Side-chain preferences of a nanobody against mannose-6-phosphate isomerase

The target is a mannose-6-phosphate isomerase from Pseudomonadota, or possibly one domain of it. The site combines a patch of β-strands with neighbouring loops rich in proline and other small residues.

Target sequence: MLIRNYLDTPAIEKTIHDGEGLIKSRKLFGAEDFATNLRYVAQTELPPGASIGFHAHADAREEVYVIQYGTGRVRIDDQERPVRTGDVIVTHVGESHGLFNDSAAPLGVFVFWVAKQAEPSCG

Starting nanobody (VHH) sequence: QLQLVESGGGLVQAGGSMRLSCAASGSISGYLMGWHRQAPGKQRELVAAIYDEYTYYDDSVKGRFTISRDNTKNTVYLQMNSLKVEDTAVYYCARDRLSFSGPTYWGQGTQVTVSS

Here is the predicted structure of the unmutated complex.
């Protein structure tokens, strides 16, 4: 049984994808924890004015951001929109994305991503 | 181009107080304003932010620092009480961007030195 509480997980303060400011990242699970193509589960907190920089992934994956608390703005490709608590944002394979906290309150987000399954090699 | 000018820094003993001011050459209304600091050898970090009536403080300064603003003077303030040696840094005022494509404007910084 795998249960981890992000409130008990030490944060690592870092910049993410050349974004603004230091972001508190709490990795809960990595690829070693899953038998499927799910690769990453983390909680991330953006203080006011901070961002996950606008970026694309070289590998084929889908990413999901679940806005846990606070508000901000998301960009996917050439579209930018406000986001709020409860929003779930999907970034499809090949898209670029970023997340920006334009408010005076912390923005909390759960992040997970799934690798696109490679075609099986049949013998 | 918006200009931000910090003032009020200097030398202060631990336990003392100091008030920083940031005068903007244009409107600060409707923008997220912030005070950041950078100690030698460290990355610049957010200390406090204000948007309308909402304020944010880093845990290291909560209860000791107060951010405020005067929109009629286009000025943001940082009242720093119960200062500690670890508060020693260059303090920068910022007016944050409104979108991914806009710039953040920074002041030149004011040195705050807290002696034991």
């Amino acid at each position: 049984m795998l249960i981890r509480n992000y409130l008990d997980t030490p944060a690592i303060e870092k910049t993410i994808h050349d974004g603004e400011g230091l972001i508190k990242s709490r990795k809960l699970f990595g690829a070693e924890d899953f038998a499927t193509n799910l690769r990453y589960v983390a909680q991330t907190e953006l203080p006011p004015g901070a961002s996950i920089g606008f970026h694309a992934h070289a590998d084929a994956r889908e990413e999901v951001y679940v806005i846990q608390y606070g508000t901000g703005r998301v960009r996917i490709d050439d579209q930018e929109r406000p986001v709020r608590t409860g929003d779930v944002i999907v970034t499809h394979v090949g898209e670029s994305h970023g997340l920006f906290n334009d408010s005076a309150a912390p923005l909390g987000v759960f992040v997970f991503w799934v690798a696109k399954q490679a075609e099986p090699s049949c013998g | 181009q918006l200009q931000l000018v910090e003032s009020g820094g200097g030398l202060v003993q631990a336990g003392g107080s100091m008030r920083l001011s940031c005068a903007a050459s244009g409107s600060i209304s409707g923008y997220l304003m912030g005070w950041h600091r950078q100690a030698p050898g460290k990355q610049r970090e957010l200390v406090a932010a204000i948007y309308d009536e909402y304020t944010y403080y880093d845990d290291s300064v909560k209860g000791r620092f107060t951010i405020s603003r005067d929109n009629t003077k286009n000025t943001v303030y940082l009242q720093m009480n119960s200062l500690k040696v670890e508060d020693t840094a260059v303090y920068y005022c910022a007016r944050d961007r409104l979108s991914f494509s806009g710039p953040t404007y920074w002041g030149q910084g004011t040195q705050v030195t807290v002696s034991s």

All structures here are computed, and every binding outcome is inferred from them without measurement. Residues are numbered sequentially along each chain, not by an antibody scheme.

At the start, binder residues L32 (CDR1), L46 (framework), A49 and Y56 (both CDR2) gather around target P48. In CDR3, R97 hydrogen-bonds to target S51, while F100 lies against the strands. Both chains have an F100.

Under the Y51L mutant, interaction with the target is predicted to be favoured over the start. This CDR2 tyrosine only grazes target A104, whereas leucine packs against S103, suggesting that a medium-sized aliphatic group fits this loop better than a ring. Y51L is carried forward.

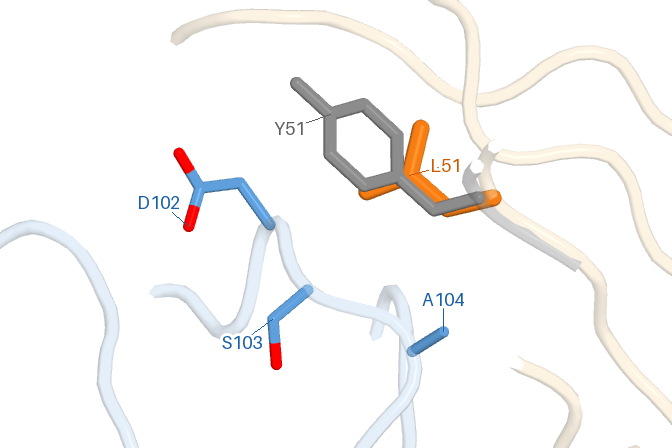
Y51L beside target D102, S103 and A104, with the old side chain gray, the new one orange and target residues blue. Each close-up shows one of several predicted models, with close polar atoms joined by dashes; the description keeps to bonds found in a majority of the models.

With F100T in place, predicted binding is far weaker than for the best design so far. The binder's phenylalanine spans target R75, E80, G98, L99 and F100, while the mutant cannot be placed confidently. Small, polar threonine probably leaves too much of this surface uncovered.

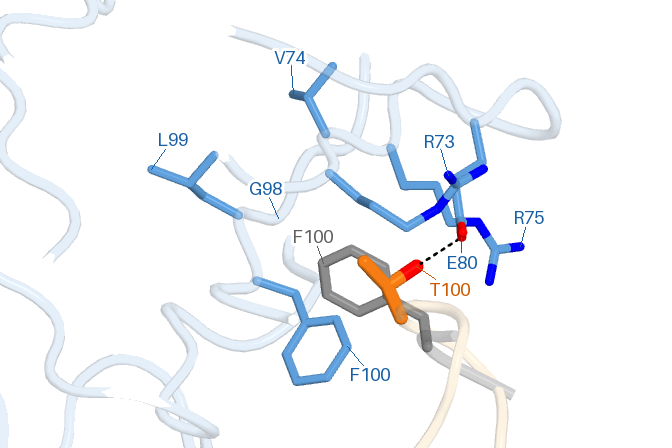
Binder F100T with target R75, E80, G98, L99 and F100.

Comparing T55F plus S99R with the best design so far, the mutant is at a large predicted disadvantage. Binder T55 in CDR2 only brushes target A104, and S99 in CDR3 brushes target E80 and F100. Enlarging both leaves no reliable pose, perhaps through crowding, though neither change can be blamed alone.

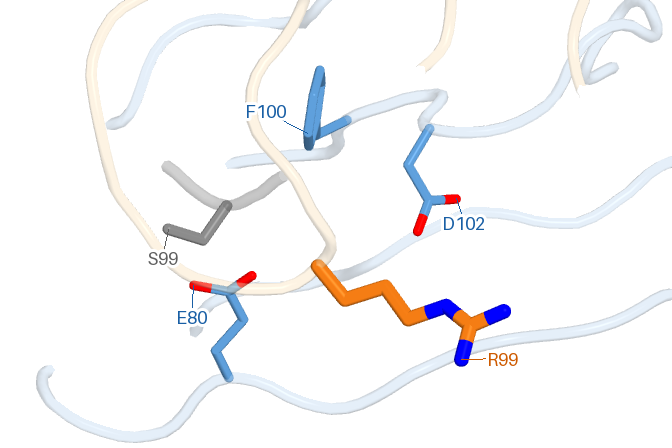
S99R, laid onto the earlier design's pose, near target E80, F100 and D102.

After L32S and S99W, the binder is expected to show a large loss in affinity relative to the best design so far. The leucine that meets target P48, S103 and A104 is gone, and a bulky ring replaces the lightly engaged serine. Either change could explain why no convincing complex emerges.

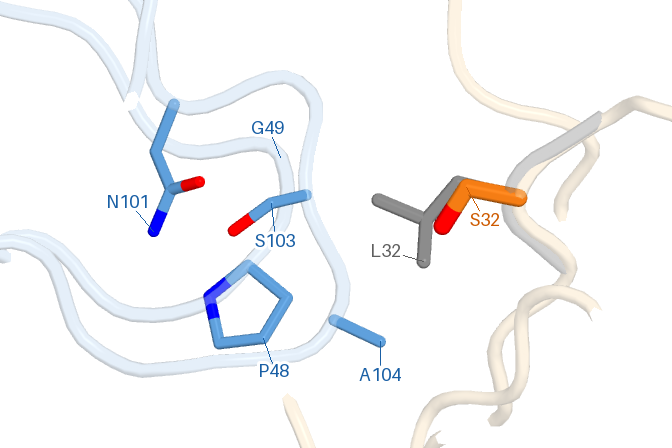
L32S, laid onto the earlier design's pose, near target P48, S103 and A104.

The computed effect of L51G is strongly unfavourable for binding compared with the best design so far. Packing against target S103 gives way to a faint touch on A104. Glycine removes the side chain and may also loosen CDR2, so leucine's advantage over tyrosine seems to involve more than shedding bulk.

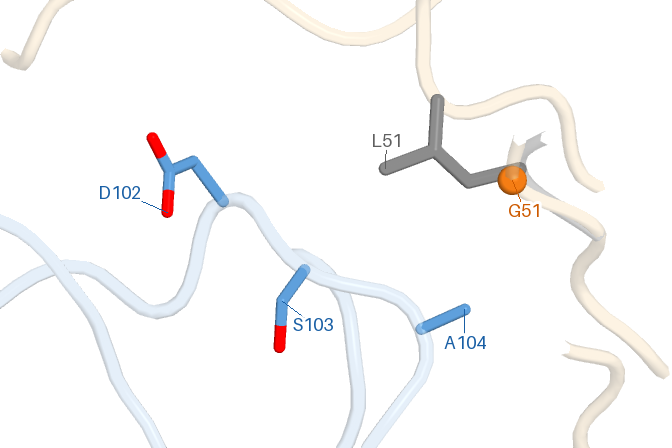
L51G beside target D102, S103 and A104.

Predicted binding after T55I is on par with that of the best design so far. Both β-branched residues make only glancing contact with target A104, so exchanging a hydroxyl for hydrocarbon appears to matter little here. Threonine is retained.

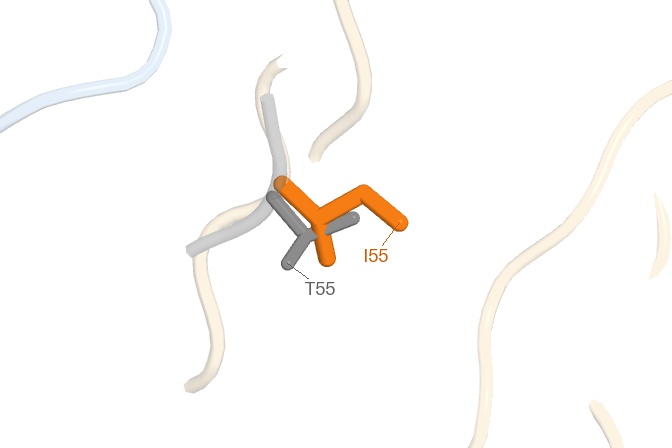
T55I, with no target residue close enough to be drawn.

Under the F100I mutant, modelled interaction is disfavoured relative to the best design so far. Isoleucine keeps target R75, E80 and F100 and adds V74, but loses G98 and L99, perhaps for want of a flat ring. Elsewhere, binder D96 meets target F100, and binder R97 trades its hydrogen bond to target S51 for a salt bridge with E20, without making up the difference.

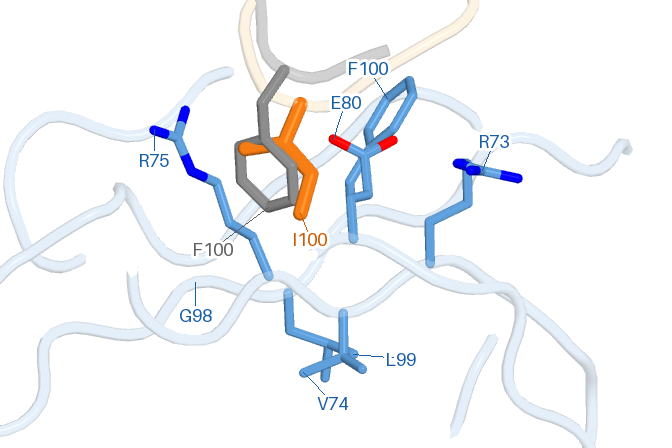
Binder F100I with target V74, R75, E80, G98, L99 and F100.

With L32I and L98T in place, computed binding is much weaker than for the best design so far. Binder residue 32 keeps target S103 but exchanges P48 and A104 for D102, while residue 98 in CDR3 loses a marginal contact with target R73. Binder R97 again switches from target S51 to E20. Losing the proline contact is a plausible cause, but the two changes are not separated.

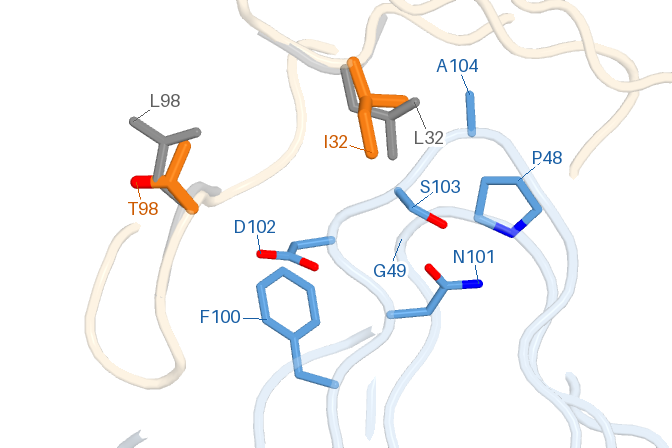
L32I and L98T near target P48, F100, D102, S103 and A104.

Between Y56R and the best design so far, the predicted advantage lies heavily with the latter. The tyrosine rests against target P47, P48 and P106, whereas the mutant has no dependable pose. Aromatic faces pair well with proline rings, a role that flexible, charged arginine probably fills poorly.

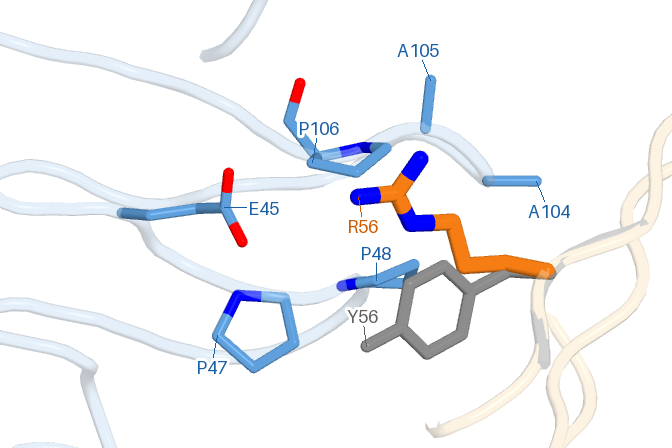
Y56R, laid onto the earlier design's pose, near target P47, P48 and P106.

After F100Y, the binder is predicted to lose affinity relative to the best design so far. Tyrosine keeps the phenylalanine's contacts, packs against target F54 and hydrogen-bonds to the backbone of I52 and F54. Binder S101 also gains a hydrogen bond to target R75. These added contacts do not explain the loss, although burying a hydroxyl can be costly.

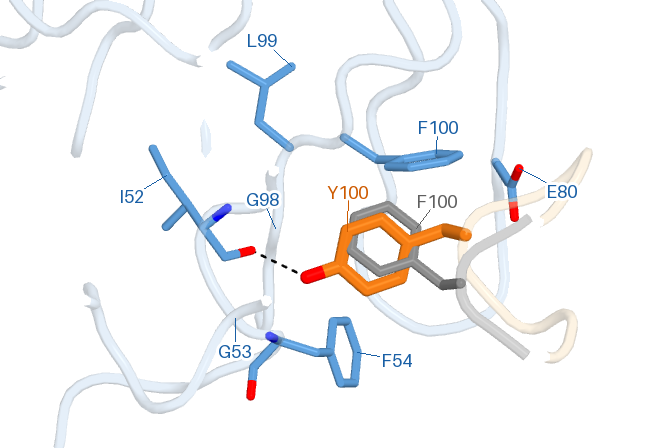
Binder F100Y with target I52, F54, E80 and F100.

The modelled effect of D96Q is favourable for binding against the best design so far. In CDR3, aspartate scarcely reaches target G49, whereas glutamine packs there and hydrogen-bonds to both its backbone and target E20. Binder R97 leaves target S51 for a salt bridge with E20, to which binder T104 also hydrogen-bonds. Removing a negative charge plausibly eases the approach to this glutamate. D96Q is carried forward with Y51L.

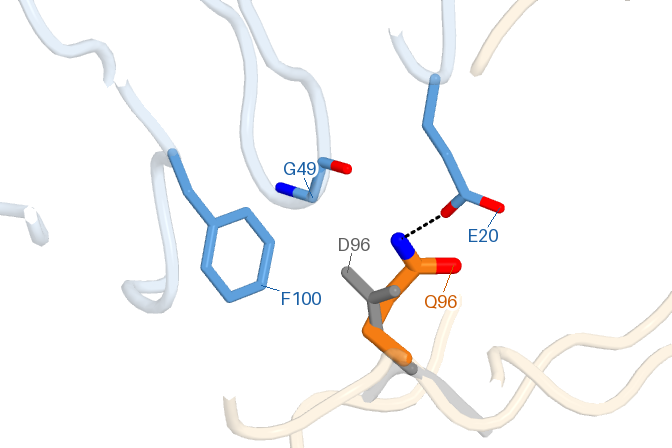
D96Q with target E20, G49 and F100.

Expected binding after Y56L and R97F is far worse than that of the best design so far. The mutant gives up both the ring facing target P47, P48 and P106 and the charge paired with target E20, and its placement becomes uncertain. The share of each loss is unknown.

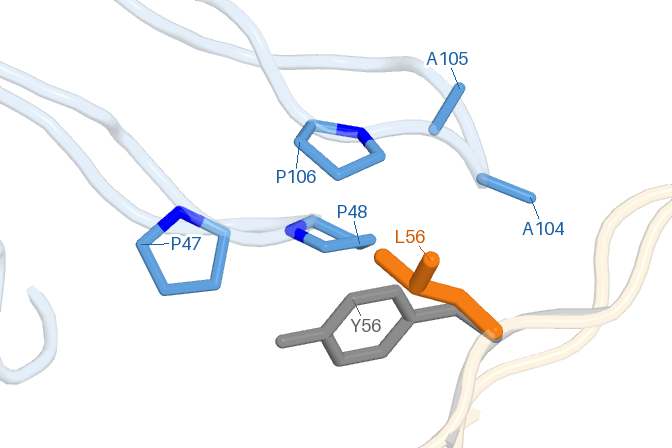
Y56L, laid onto the earlier design's pose, near target P47, P48 and P106.

Under Y54A together with Q96H, predicted interaction is favoured over the best design so far. Binder residue 54, in CDR2, skims target A104 both before and after. Histidine still packs against target G49 but lacks the glutamine's hydrogen bonds, and binder Y56 loses target P47. The contacts do not account for the gain, and neither change can take sole credit. Both are kept.

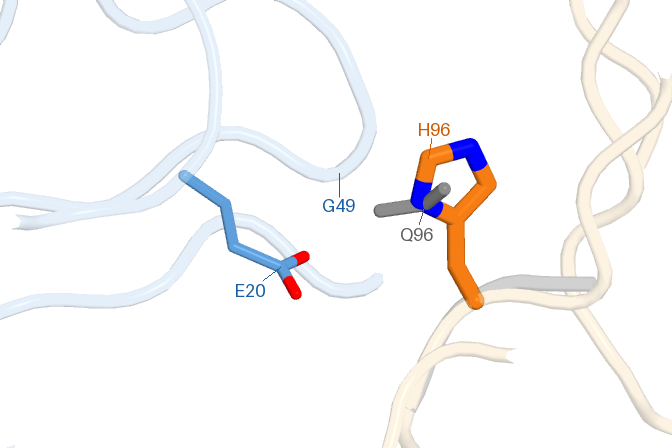
Q96H beside target E20 and G49.

With L32F in place, modelled binding is far weaker than for the best design so far. Phenylalanine retains target P48, S103 and A104 and adds G49 and D102, but binder A49 loses its contact with P48. The larger ring may disturb the close fit around that proline.

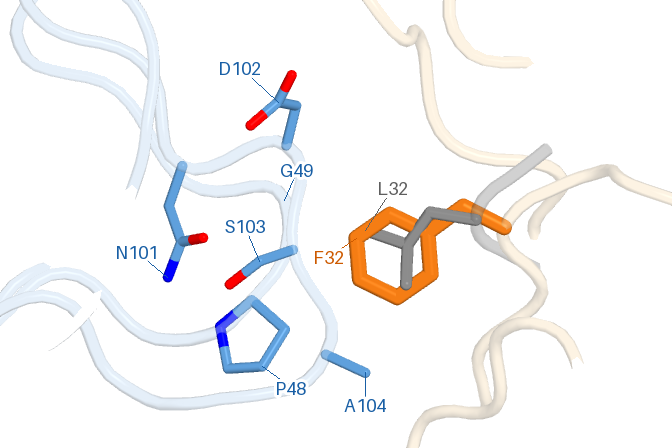
L32F among target P48, G49, D102, S103 and A104.

Set against the best design so far, H96Y is a tie in predicted binding. Either ring lies against target G49, and a new contact between binder L32 and target D102 brings no evident benefit. The position seems to accept more than one kind of ring, and histidine stays.

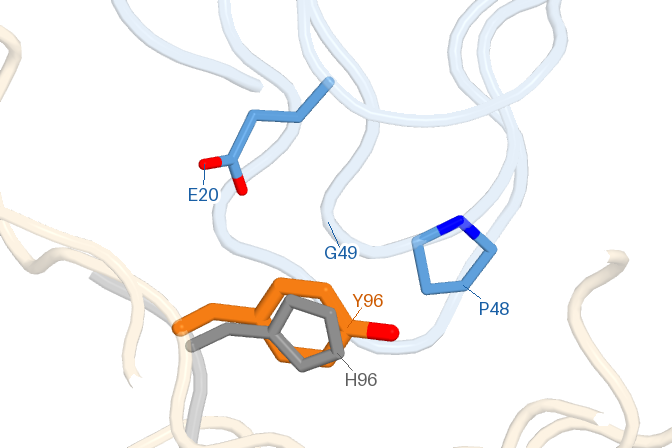
H96Y near target E20, P48 and G49.

After L51W, the binder shows a computed loss in affinity relative to the best design so far. In this background, leucine lightly touches target D102, S103 and A104, while tryptophan grazes only A104. As with tyrosine, a large aromatic group appears to fit this loop less well.

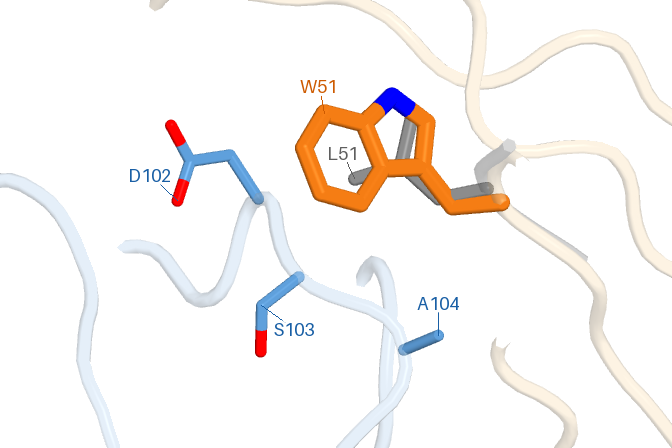
L51W beside target D102, S103 and A104.

The predicted effect of L32H is strongly unfavourable for binding compared with the best design so far. Histidine keeps target P48 and hydrogen-bonds to the S103 backbone, but no longer packs against S103 or A104. Binder L51 settles against S103, while binder T104 loses its bond to target E20. A polar contact seems a poor substitute for leucine's nonpolar fit.

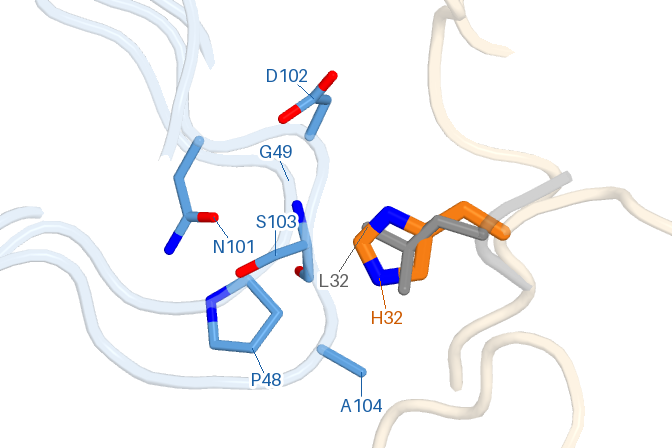
L32H among target P48, S103 and A104.

The best design overall carries Y51L, Y54A and D96H. It is predicted to bind far better than the start, with a confidently modelled interface.

Final sequence: QLQLVESGGGLVQAGGSMRLSCAASGSISGYLMGWHRQAPGKQRELVAAILDEATYYDDSVKGRFTISRDNTKNTVYLQMNSLKVEDTAVYYCARHRLSFSGPTYWGQGTQVTVSS

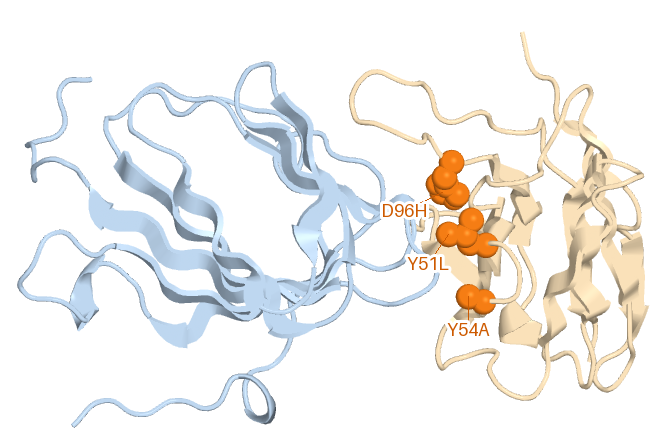
The final complex, with the target pale blue, the binder pale orange and side chains that differ from the start as orange spheres.

The predictions favour a binder with two well-fitted hydrophobic contacts. One surrounds target P48, using leucine at binder position 32 and tyrosine at 56, supported by L46 and A49. The other is phenylalanine at binder position 100, which covers the strands and makes a backbone hydrogen bond to target E80. Alongside these, the models prefer leucine at binder position 51 and an uncharged residue at 96 that reaches target G49, with histidine and tyrosine performing alike. In the best design, binder R97 and T104 engage target E20, and framework Q43 rests on target L22. Binder position 54 accommodates alanine, and 55 takes threonine or isoleucine.

The predictions argue against phenylalanine or histidine at binder position 32, glycine or large aromatics at 51, arginine at 56, aspartate at 96, and threonine, isoleucine or even tyrosine at 100. Bulky residues at 99 are suspect, although they appear only alongside other changes. Across the series, additional contacts and hydrogen bonds are an unreliable guide to predicted affinity, and matching the size and polarity of each side chain to its site appears to matter more.